Binder design against a gammaproteobacterial L-ornithine N(alpha)-acyltransferase

The binder covered a largely hydrophobic, helical surface of this L-ornithine N(alpha)-acyltransferase, along with neighbouring strands and polar loops. All structures and outcomes here were computed, and none was measured.

Target sequence: MSAILKPVKTNRLSVELATDETMIRESLELRYRIFAEEMGANLDTTEAIDEDRFDAHCHHLVVRDTRSGDLIASTRLLTDKGAADAGSFYSETEFDMQNIKCLNGSKVEVGRTCVDARYRSGAAIAVLWQGLSSFVQQNHIDFLFGCASIELQEDDGIMATAIMNRLRTHALIDEKYRVRPKTRLPITPLPDEVVAARMPPLLKAYVRLGAKACGEACWDEDFGVADVFMLLNINNLDASYSRHFMSRGGNA

Starting binder, a 94-residue minibinder: MFFFDFGDDDDSDDENKEEDIDEIILILISVFKDPSPASKFVFSLIVLIFWFNFGFDVDELFKRIKSSPDYPASPPDDKELKDLLDEAEKVIRS

In silico complex, binder last:
């Protein structure tokens, strides 16, 4: 069964699922410009696109500037069915995640999220998340997961370690749902002096709104990041919900 | 890192920022009008994004949303909107 998303438009932006290979290729070209050219990731490609074996099994959520027609933001969504067709979730290349695969409910892996540098003042990411919210609601998704990437700095991993310590203290998922990275970030002893974690603002927001870190970070050398497996249980968000957004009945 | 650096785009002028604010307000209204647990998460996330990029206070955001012709005109909606914005402010300040 195909996934459903009714397109959404504002005055300047639109979000929709990609419907043809031309739109998908535009998203892969954007990913290359951002990940390889801007961020310096080591991508194995000769065609100036960022593509891997999961993309053919994903839904691609794309944002356009309606005035220019340019595709300026995208993310990919891999459902349980897409993962079965692909042979795994992308995150299984980095994590032993059997505890997540066995969750009762439908799951979507969110990945390869990128926004054109000219559009990073907030509106593009907002409409992308609006589209994701609509996708979740219309397709009855129970869980979102994916990797939050912490950029590795030239500090011998000190900041990434400090961020992980804070996540471990404040947002660690229950032991029965833990995952394990296939390549651990090398442990860097923190200096005797206290090192304050500089949480990326969006990661801090996710945690404050109920997302959980599911284990230790995986080292992704090609992207120069520490990847933290994050999970959002749509039906078990913070108990401070307003009645406007609450679903009916006995939520778990 | 693929969760976006919000504060790195300082070359926007004030007119571009007002267009972005207007777009974000329309998105918030759209999300508010389609309620679900996912919509609550996303509404709150967008308010946090808005705060991080613009420092806009919650009361002014409430006024801007209420004055929009796209916003539902209903006293229960006003209370729900205010409650949501107050919750997001609590997250911002904690």
């Amino acid at each position: 069964m195909s996934a459903i998303l009714k397109p959404v438009k504002t005055n300047r932006l639109s979000v929709e699922l990609a419907t043809d290979e031309t739109m998908i290729r535009e998203s892969l070209e954007l990913r290359y410009r951002i990940f390889a050219e801007e961020m310096g990731a080591n991508l194995d490609t000769t065609e100036a696109i960022d593509e891997d074996r999961f993309d053919a099994h994903c839904h691609h959520l794309v944002v356009r500037d309606t005035r220019s027609g340019d595709l300026i933001a995208s993310t990919r969504l891999l459902t349980d069915k897409g993962a079965a067709d692909a042979g795994s979730f992308y995150s299984e290349t980095e994590f032993d995640m059997q505890n997540i695969k066995c969750l009762n409910g439908s799951k979507v892996e969110v990945g390869r999220t990128c926004v054109d540098a000219r559009y990073r003042s907030g509106a593009a990411i907002a409409v992308l998340w609006q589209g994701l919210s609509s996708f979740v609601q219309q397709n009855h998704i129970d869980f979102l997961f994916g990797c939050a990437s912490i950029e590795l700095q030239e500090d011998d991993g000190i900041m990434a370690t400090a961020i992980m310590n804070r996540l471990r203290t404040h947002a660690l998922i229950d032991e029965k749902y833990r995952v394990r990275p296939k390549t651990r970030l090398p442990i860097t002893p923190l200096p005797d002096e206290v090192v304050a974690a500089r949480m990326p603002p969006l990661l801090k927001a996710y945690v404050r709104l109920g997302a959980k870190a599911c284990g230790e970070a995986c080292w992704d050398e090609d992207f120069g990041v520490a990847d933290v497996f994050m999970l959002l249980n749509i039906n078990n968000l913070d108990a401070s919900y307003s009645r406007h957004f609450m679903s009916r009945g006995g939520n778990a | 890192m693929f969760f976006f650096d919000f504060g790195d785009d300082d070359d926007s002028d004030d007119e571009n920022k007002e267009e972005d604010i207007d777009e974000i307000i329309l998105i918030l209204i759209s999300v508010f009008k389609d309620p679900s647990p996912a919509s609550k998460f996303v509404f709150s996330l967008i308010v946090l994004i808005f705060w991080f990029n613009f420092g806009f206070d919650v009361d002014e955001l409430f006024k801007r949303i209420k004055s929009s012709p796209d916003y539902p005109a209903s006293p229960p909606d006003d209370k729900e909107l205010k409650d949501l914005l107050d919750e997001a402010e609590k997250v911002i300040r904690s």

Each trial made replacements in the parent, the best binder up to that point. Replaced residues belong to the binder, and their contact partners to the target.

Trial 1 made Leu48Phe in the second helix, where leucine lay against target Ala205. Predicted binding was improved, and this design became the parent. Phenylalanine kept Ala205 and reached Pro201, probably covering more of this nonpolar patch with its broad ring.

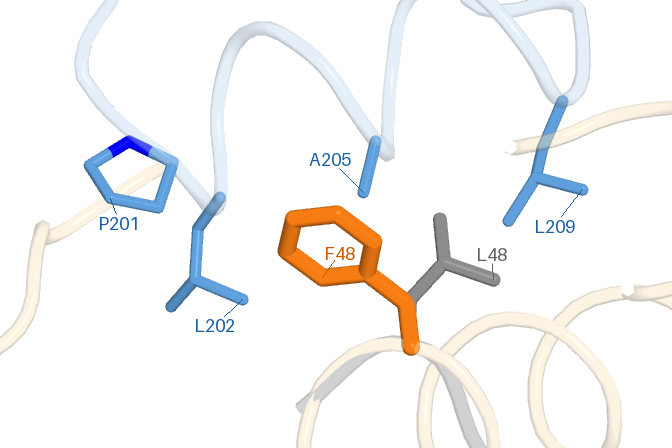
Leu48Phe near target Pro201 and Ala205, with the old side chain gray, the new one orange and target residues blue. Dashes in these pictures mark polar contacts in a single prediction; the text goes by what most predictions agree on, which may be fewer bonds.

Trial 2 combined Phe43Met + Ser44Trp + Ile49Val + Phe52Gln in that helix. The original residues touched target Phe245, Leu209 and Tyr241, Gly122 and Leu202, and Pro201, respectively. Predicted binding was greatly reduced, and the parent stayed. The binder shifted, Met43 found no steady partner and Gln52 only grazed Pro201. Lost aromatic packing or crowding by Trp44 may have been responsible.

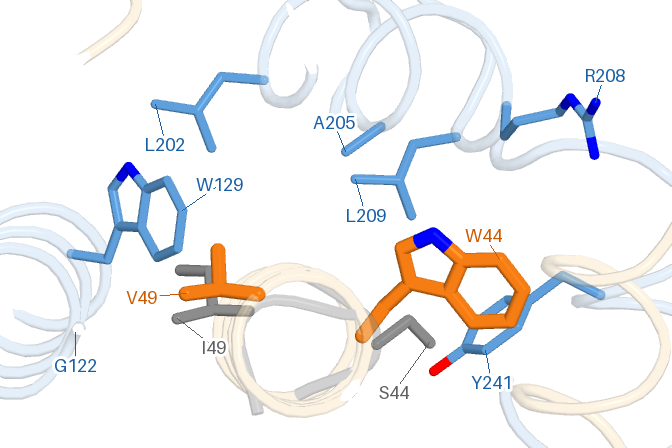
Ile49Val and Ser44Trp with target Gly122, Trp129, Leu209 and Tyr241.

Trial 3 tested Glu23Asp in the first helix, where glutamate hydrogen-bonded to target Thr10 and the backbone of Asn11 and Arg12. Predicted binding was essentially unchanged, so the replacement was dropped. Aspartate kept the Thr10 and Asn11 bonds and formed a salt bridge with Arg12, suggesting that either acid suited this loop.

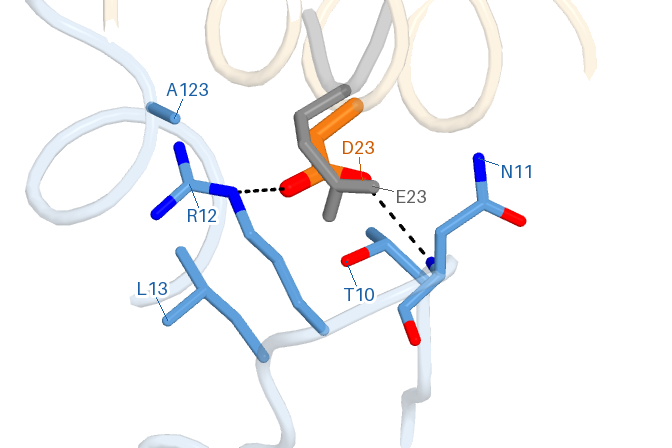
Glu23Asp beside target Thr10, Asn11 and Arg12.

Trial 4 introduced Phe3His + Lys40Leu + Ser44Gly. Phe3, in the N-terminal loop, lay along the target strand around Cys147, Lys40 touched Tyr241 and Phe245, and Ser44 met Leu209 and Tyr241. The parent was retained, with predicted binding about the same. His3 moved to Met39, while Leu40 and Gly44 bonded to Tyr241 through their backbones, perhaps offsetting the lost strand contacts.

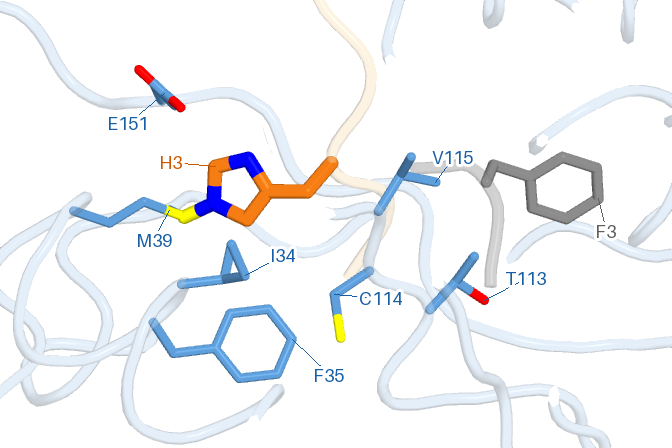
Phe3His near target Phe35 and Met39, with the old binder laid onto the new pose.

Trial 5 made Phe2Tyr + Glu23Ala + Leu45His + Phe54Met. Phe2 touched target Val110, Trp129 and the Cys147 strand, Glu23 held the Thr10 loop, Leu45 sat among Trp129, Tyr206 and Leu209, and Phe54 skimmed Ser121. The set was expected to hurt badly and was discarded. Tyr2 touched only Thr113, Ala23 lost the hydrogen bonds, and His45 retained only Trp129. Added polarity at greasy sites and the missing carboxylate were both plausible causes.

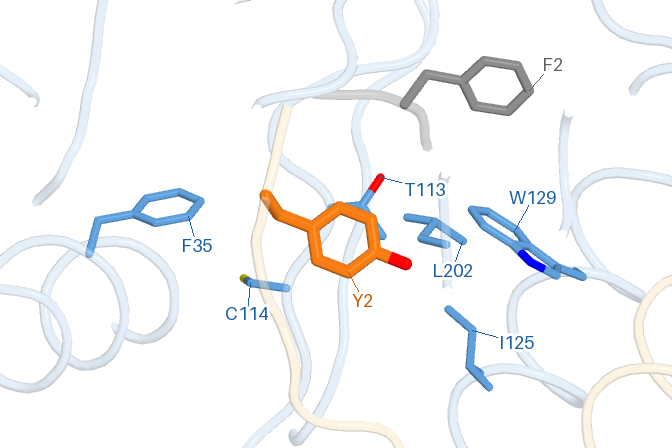
Phe2Tyr near target Thr113 and Trp129, with the old binder overlaid on the new pose.

Trial 6 tried Phe6Gly, removing a loop ring that rested on target Ile125 and Leu202. Predicted binding showed no clear change, and the parent stood. Glycine merely brushed Arg120, so the ring apparently contributed less than its contacts implied.

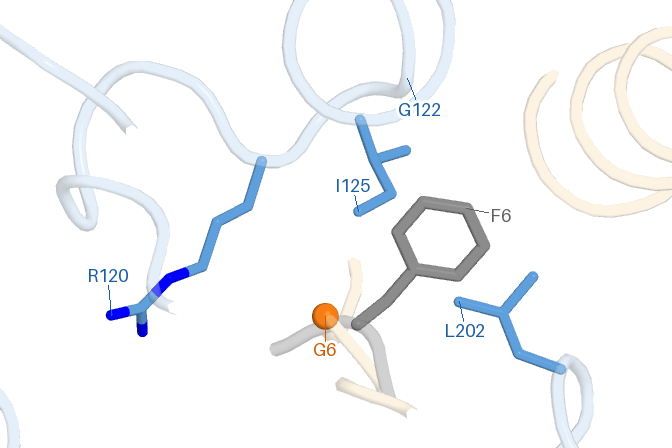
Phe6Gly with target Arg120, Ile125 and Leu202.

Trial 7 joined Asp20Tyr + Lys40Tyr + Leu84Ile. Asp20, in the first helix, had a salt bridge to target Arg12 and a hydrogen bond to Ser121. Lys40 and the fourth helix's Leu84 both touched Phe245. Predicted binding was sharply reduced, and none was kept. Tyr20 lost both polar bonds, Tyr40 touched only Tyr241 and Ile84 made just glancing contacts, so either region could have contributed.

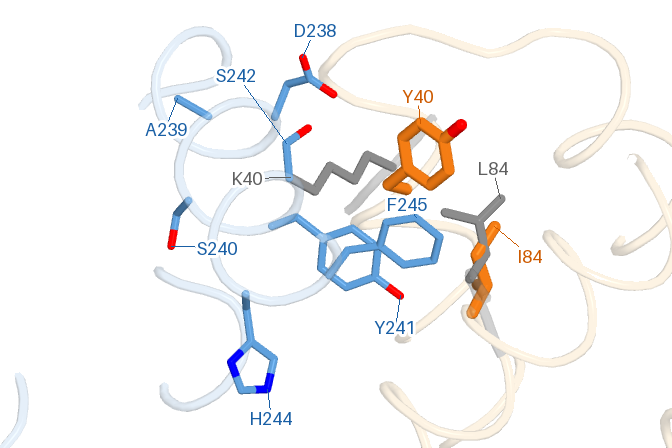
Lys40Tyr and Leu84Ile near target Tyr241, His244 and Phe245.

Trial 8 made Asp5Val + Lys40Tyr + Glu80Tyr + Val91Arg. The original residues touched target Pro200, Tyr241 and Phe245, His244, and Arg208, Leu209 and Tyr241, respectively. With predicted binding effectively unchanged, the parent remained. Val5 reached Cys114 and Arg120, Tyr80 met Arg248, and Arg91 formed a salt bridge with Asp238. Tyr40 kept both aromatic partners here, suggesting that it alone did not explain the previous loss.

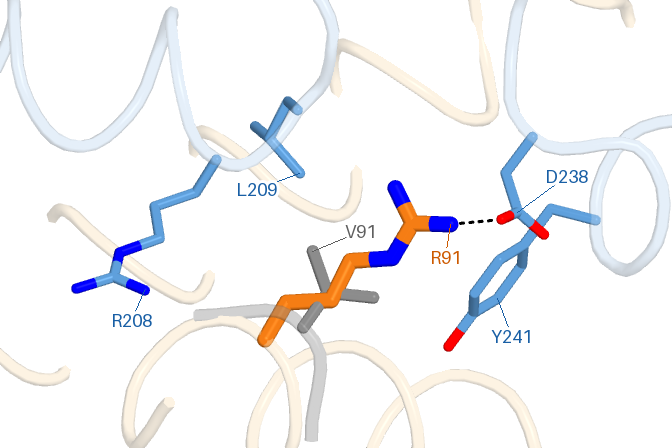
Val91Arg with target Arg208, Leu209, Asp238 and Tyr241.

Trial 9 combined Phe6Gln + Phe41Lys + Val42Asn + Glu87Val. In the second helix, Phe41 nestled among target Trp129, Tyr206, Leu209, Leu232 and Leu237, and Val42 met Trp129 and Ser133. Phe6 touched Ile125 and Leu202, and Glu87 touched Tyr241. These replacements were expected to hurt severely and were dropped. The binder moved, Lys41 touched only Tyr241 and Asn42 made little contact. Polar side chains probably suited this hydrophobic pocket poorly, despite new hydrogen bonds from Gln6.

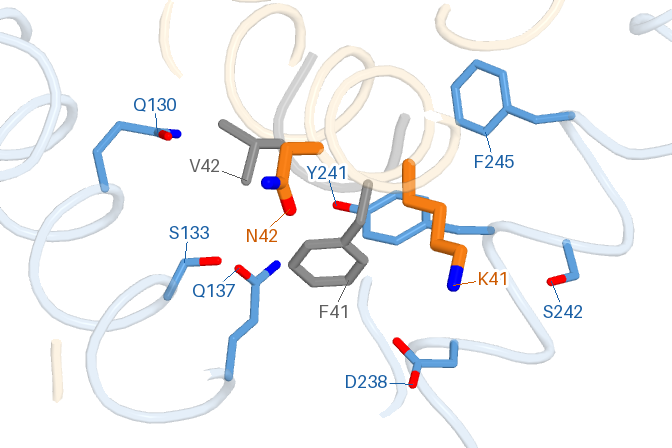
Phe41Lys and Val42Asn near target Ser133 and Tyr241, with the old binder laid onto the new pose.

Trial 10 made Ile27Val + Ser44Gly + Ile49Leu. Ile27, in the first helix, touched target Thr10, Ala126, Val127 and Gln130. Ser44 met Leu209 and Tyr241, and Ile49 met Gly122 and Leu202. Predicted binding was improved, giving a new parent. Val27 kept its partners except Thr10, Gly44 bonded to Tyr241 through its backbone, and Leu49 kept Gly122. Binder Lys40 gained contact with Leu237 and a bond to the Tyr241 backbone. Less bulk may have let the helices settle, although no replacement was isolated.

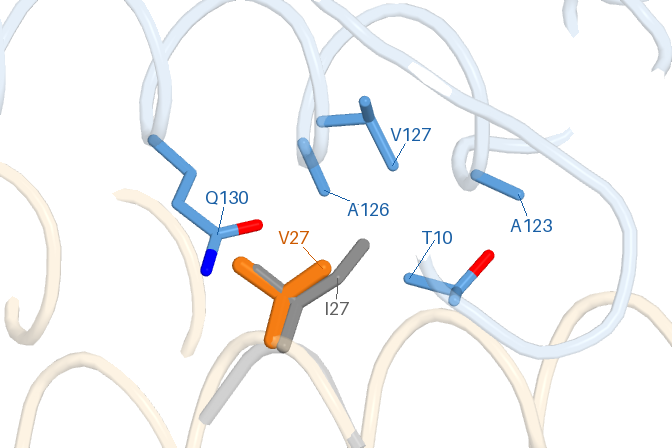
Ile27Val with target Thr10, Ala126, Val127 and Gln130.

Trial 11 introduced Phe4Tyr + Ser12Met + Asp20Glu + Asn53Gln. Phe4 touched target Thr113, Ser12 had no steady partner, and Asp20 and Asn53 hydrogen-bonded to Ser121. The set was expected to help and became the parent. Tyr4 lay against Val115, Arg120, Ile125 and Leu202 and bonded to the Arg120 backbone. Glu20 formed a salt bridge with Arg12 and bonded to the backbone of Gly122 and Ala123, where a helix's exposed starting amides would welcome an acid. Met12 and Gln53 made little contact, so Tyr4 and Glu20 seemed the likelier contributors.

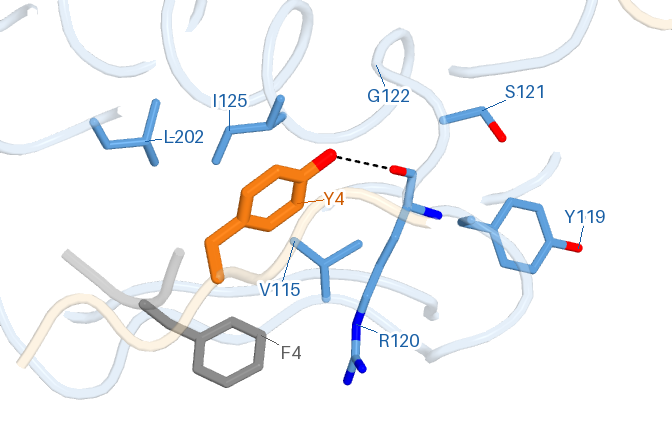
Phe4Tyr among target Val115, Arg120, Ile125 and Leu202, with the old binder overlaid on the new pose.

Trial 12 tested Glu23Asn + Phe43Trp + Leu84Met + Ile92Tyr. Glu23 gripped the target's Thr10 to Arg12 loop, Leu84 touched Tyr241 and Phe245, and Phe43 and Ile92 grazed Tyr241 and Arg208, respectively. Predicted binding was reduced, leaving the parent in place. Neutral Asn23 lost the hydrogen bonds and salt bridge, and Met84 lost Tyr241, possibly outweighing new packing by Trp43 and Tyr92.

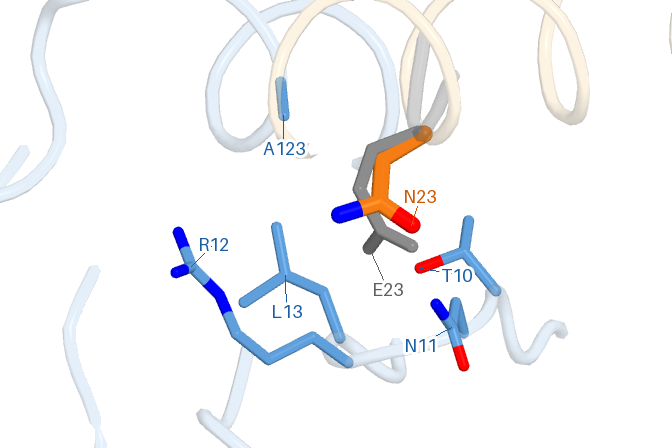
Glu23Asn beside target Thr10, Asn11 and Arg12.

Trial 13 made Ser39Ala + Phe52Tyr + Asp83Asn + Ala88Asn. Ser39 skimmed target Ser133 and Phe245, Phe52 touched Pro201, Asp83 had no steady partner, and Ala88 met Tyr241. Predicted binding was much the same, and nothing was carried forward. Tyr52 kept Pro201. Asn88 gained a hydrogen bond to Tyr241 while binder Lys40 and Gly44 lost theirs, perhaps an even trade.

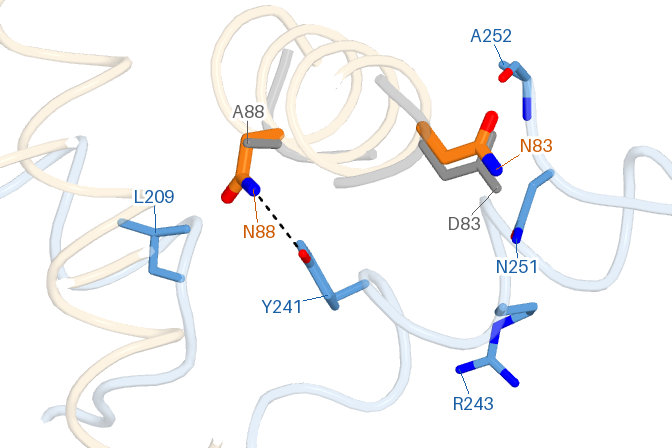
Ala88Asn and Asp83Asn with target Leu209, Tyr241 and Arg243.

Trial 14 combined Glu20Arg + Ile24Phe + Phe43Leu + Asp77Glu. Glu20 held target Arg12, Gly122 and Ala123, Ile24 touched the latter two, and Phe43 and Asp77 had little or no contact. Predicted binding was strongly reduced, so the parent stayed. Arg20 retained only Ser121, Phe24 gained no partners, and binder Glu23 lost its bonds to Thr10 and Asn11. A positive charge beside Arg12 was probably unfavourable.

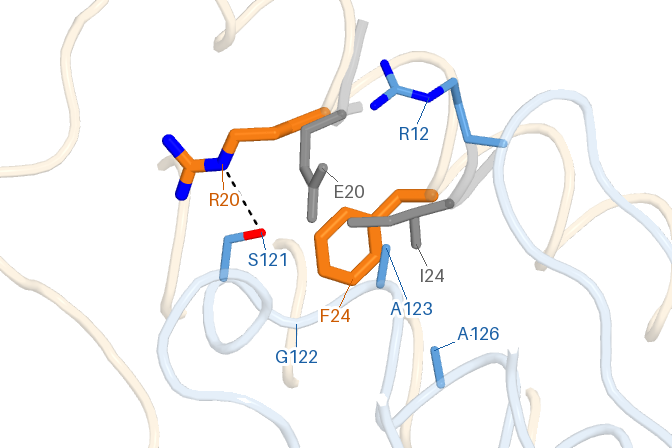
Glu20Arg and Ile24Phe near target Arg12, Ser121, Gly122 and Ala123.

Trial 15 tried Ile92Leu in the fourth helix, where isoleucine grazed target Arg208. It left predicted binding about unchanged and was not adopted. Leucine touched Leu209 and bonded to Arg208 through its backbone, but these peripheral contacts apparently added little.

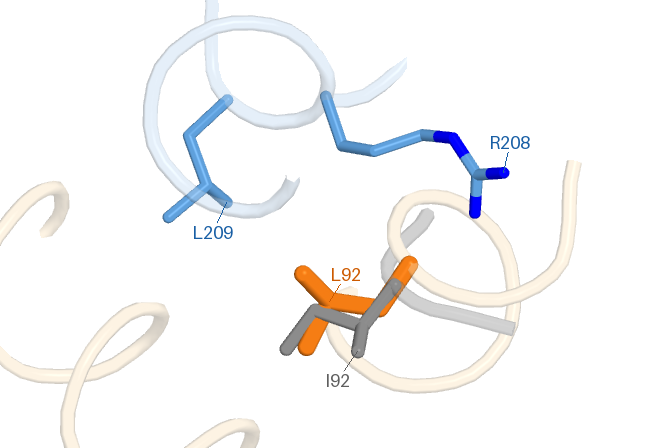
Ile92Leu beside target Arg208 and Leu209.

Trial 16 made Glu19Lys + Ala38Gln + Ser39Asp + Phe43Leu. Ala38 sat against target Ser133 and Val136, while Glu19, Ser39 and Phe43 lightly touched Arg12, Ser133 and Phe245, and Tyr241, respectively. The combination was expected to hurt and was set aside. Gln38 reached Gln137 and Ile234, and Asp39 formed a salt bridge with Lys6. However, binder Tyr4 lost its Arg120 bond and Glu23 its Arg12 salt bridge, and the contacts did not reveal which replacement was responsible.

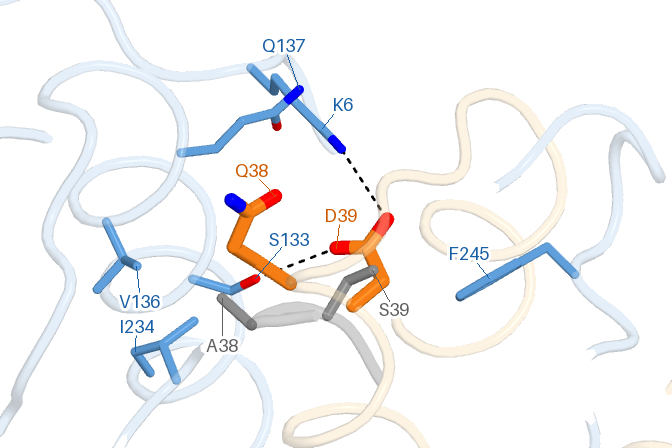
Ala38Gln and Ser39Asp with target Lys6, Ser133, Val136 and Gln137.

The best design came from trial 11 and carried Phe4Tyr + Ser12Met + Asp20Glu + Ile27Val + Ser44Gly + Leu48Phe + Ile49Leu + Asn53Gln. Its predicted binding was greatly improved over the start, with a confidently modelled interface.

Final binder: MFFYDFGDDDDMDDENKEEEIDEIILVLISVFKDPSPASKFVFGLIVFLFWFQFGFDVDELFKRIKSSPDYPASPPDDKELKDLLDEAEKVIRS

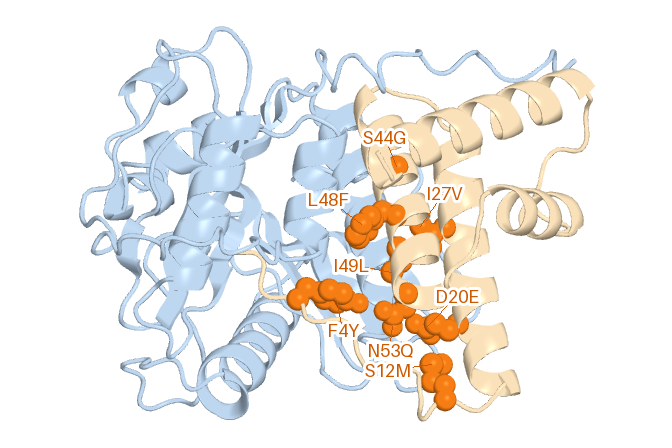
The final complex, with the target pale blue, the binder pale orange and side chains that differ from the start as orange spheres.

The predictions favoured a hydrophobic second helix, with binder Phe41, Val42 and Leu45 covering the target surface around Trp129 and Leu209, and Phe48 over Pro201 and Ala205. They also favoured acids at binder positions 20 and 23 facing target Arg12, and N-terminal aromatics, with Phe2 beside target Cys147 and Tyr4 reaching the Arg120 backbone. Binder Val27, Gly44 and Leu49 were favoured as a group, and Leu84 remained against target Tyr241 and Phe245.

The changes to avoid, inferred from combined replacements, were polar residues at binder positions 41, 42 and 45, loss of either acid, and a bulky residue at 44. Extra contacts at the rim, even salt bridges, did not reliably improve predicted binding.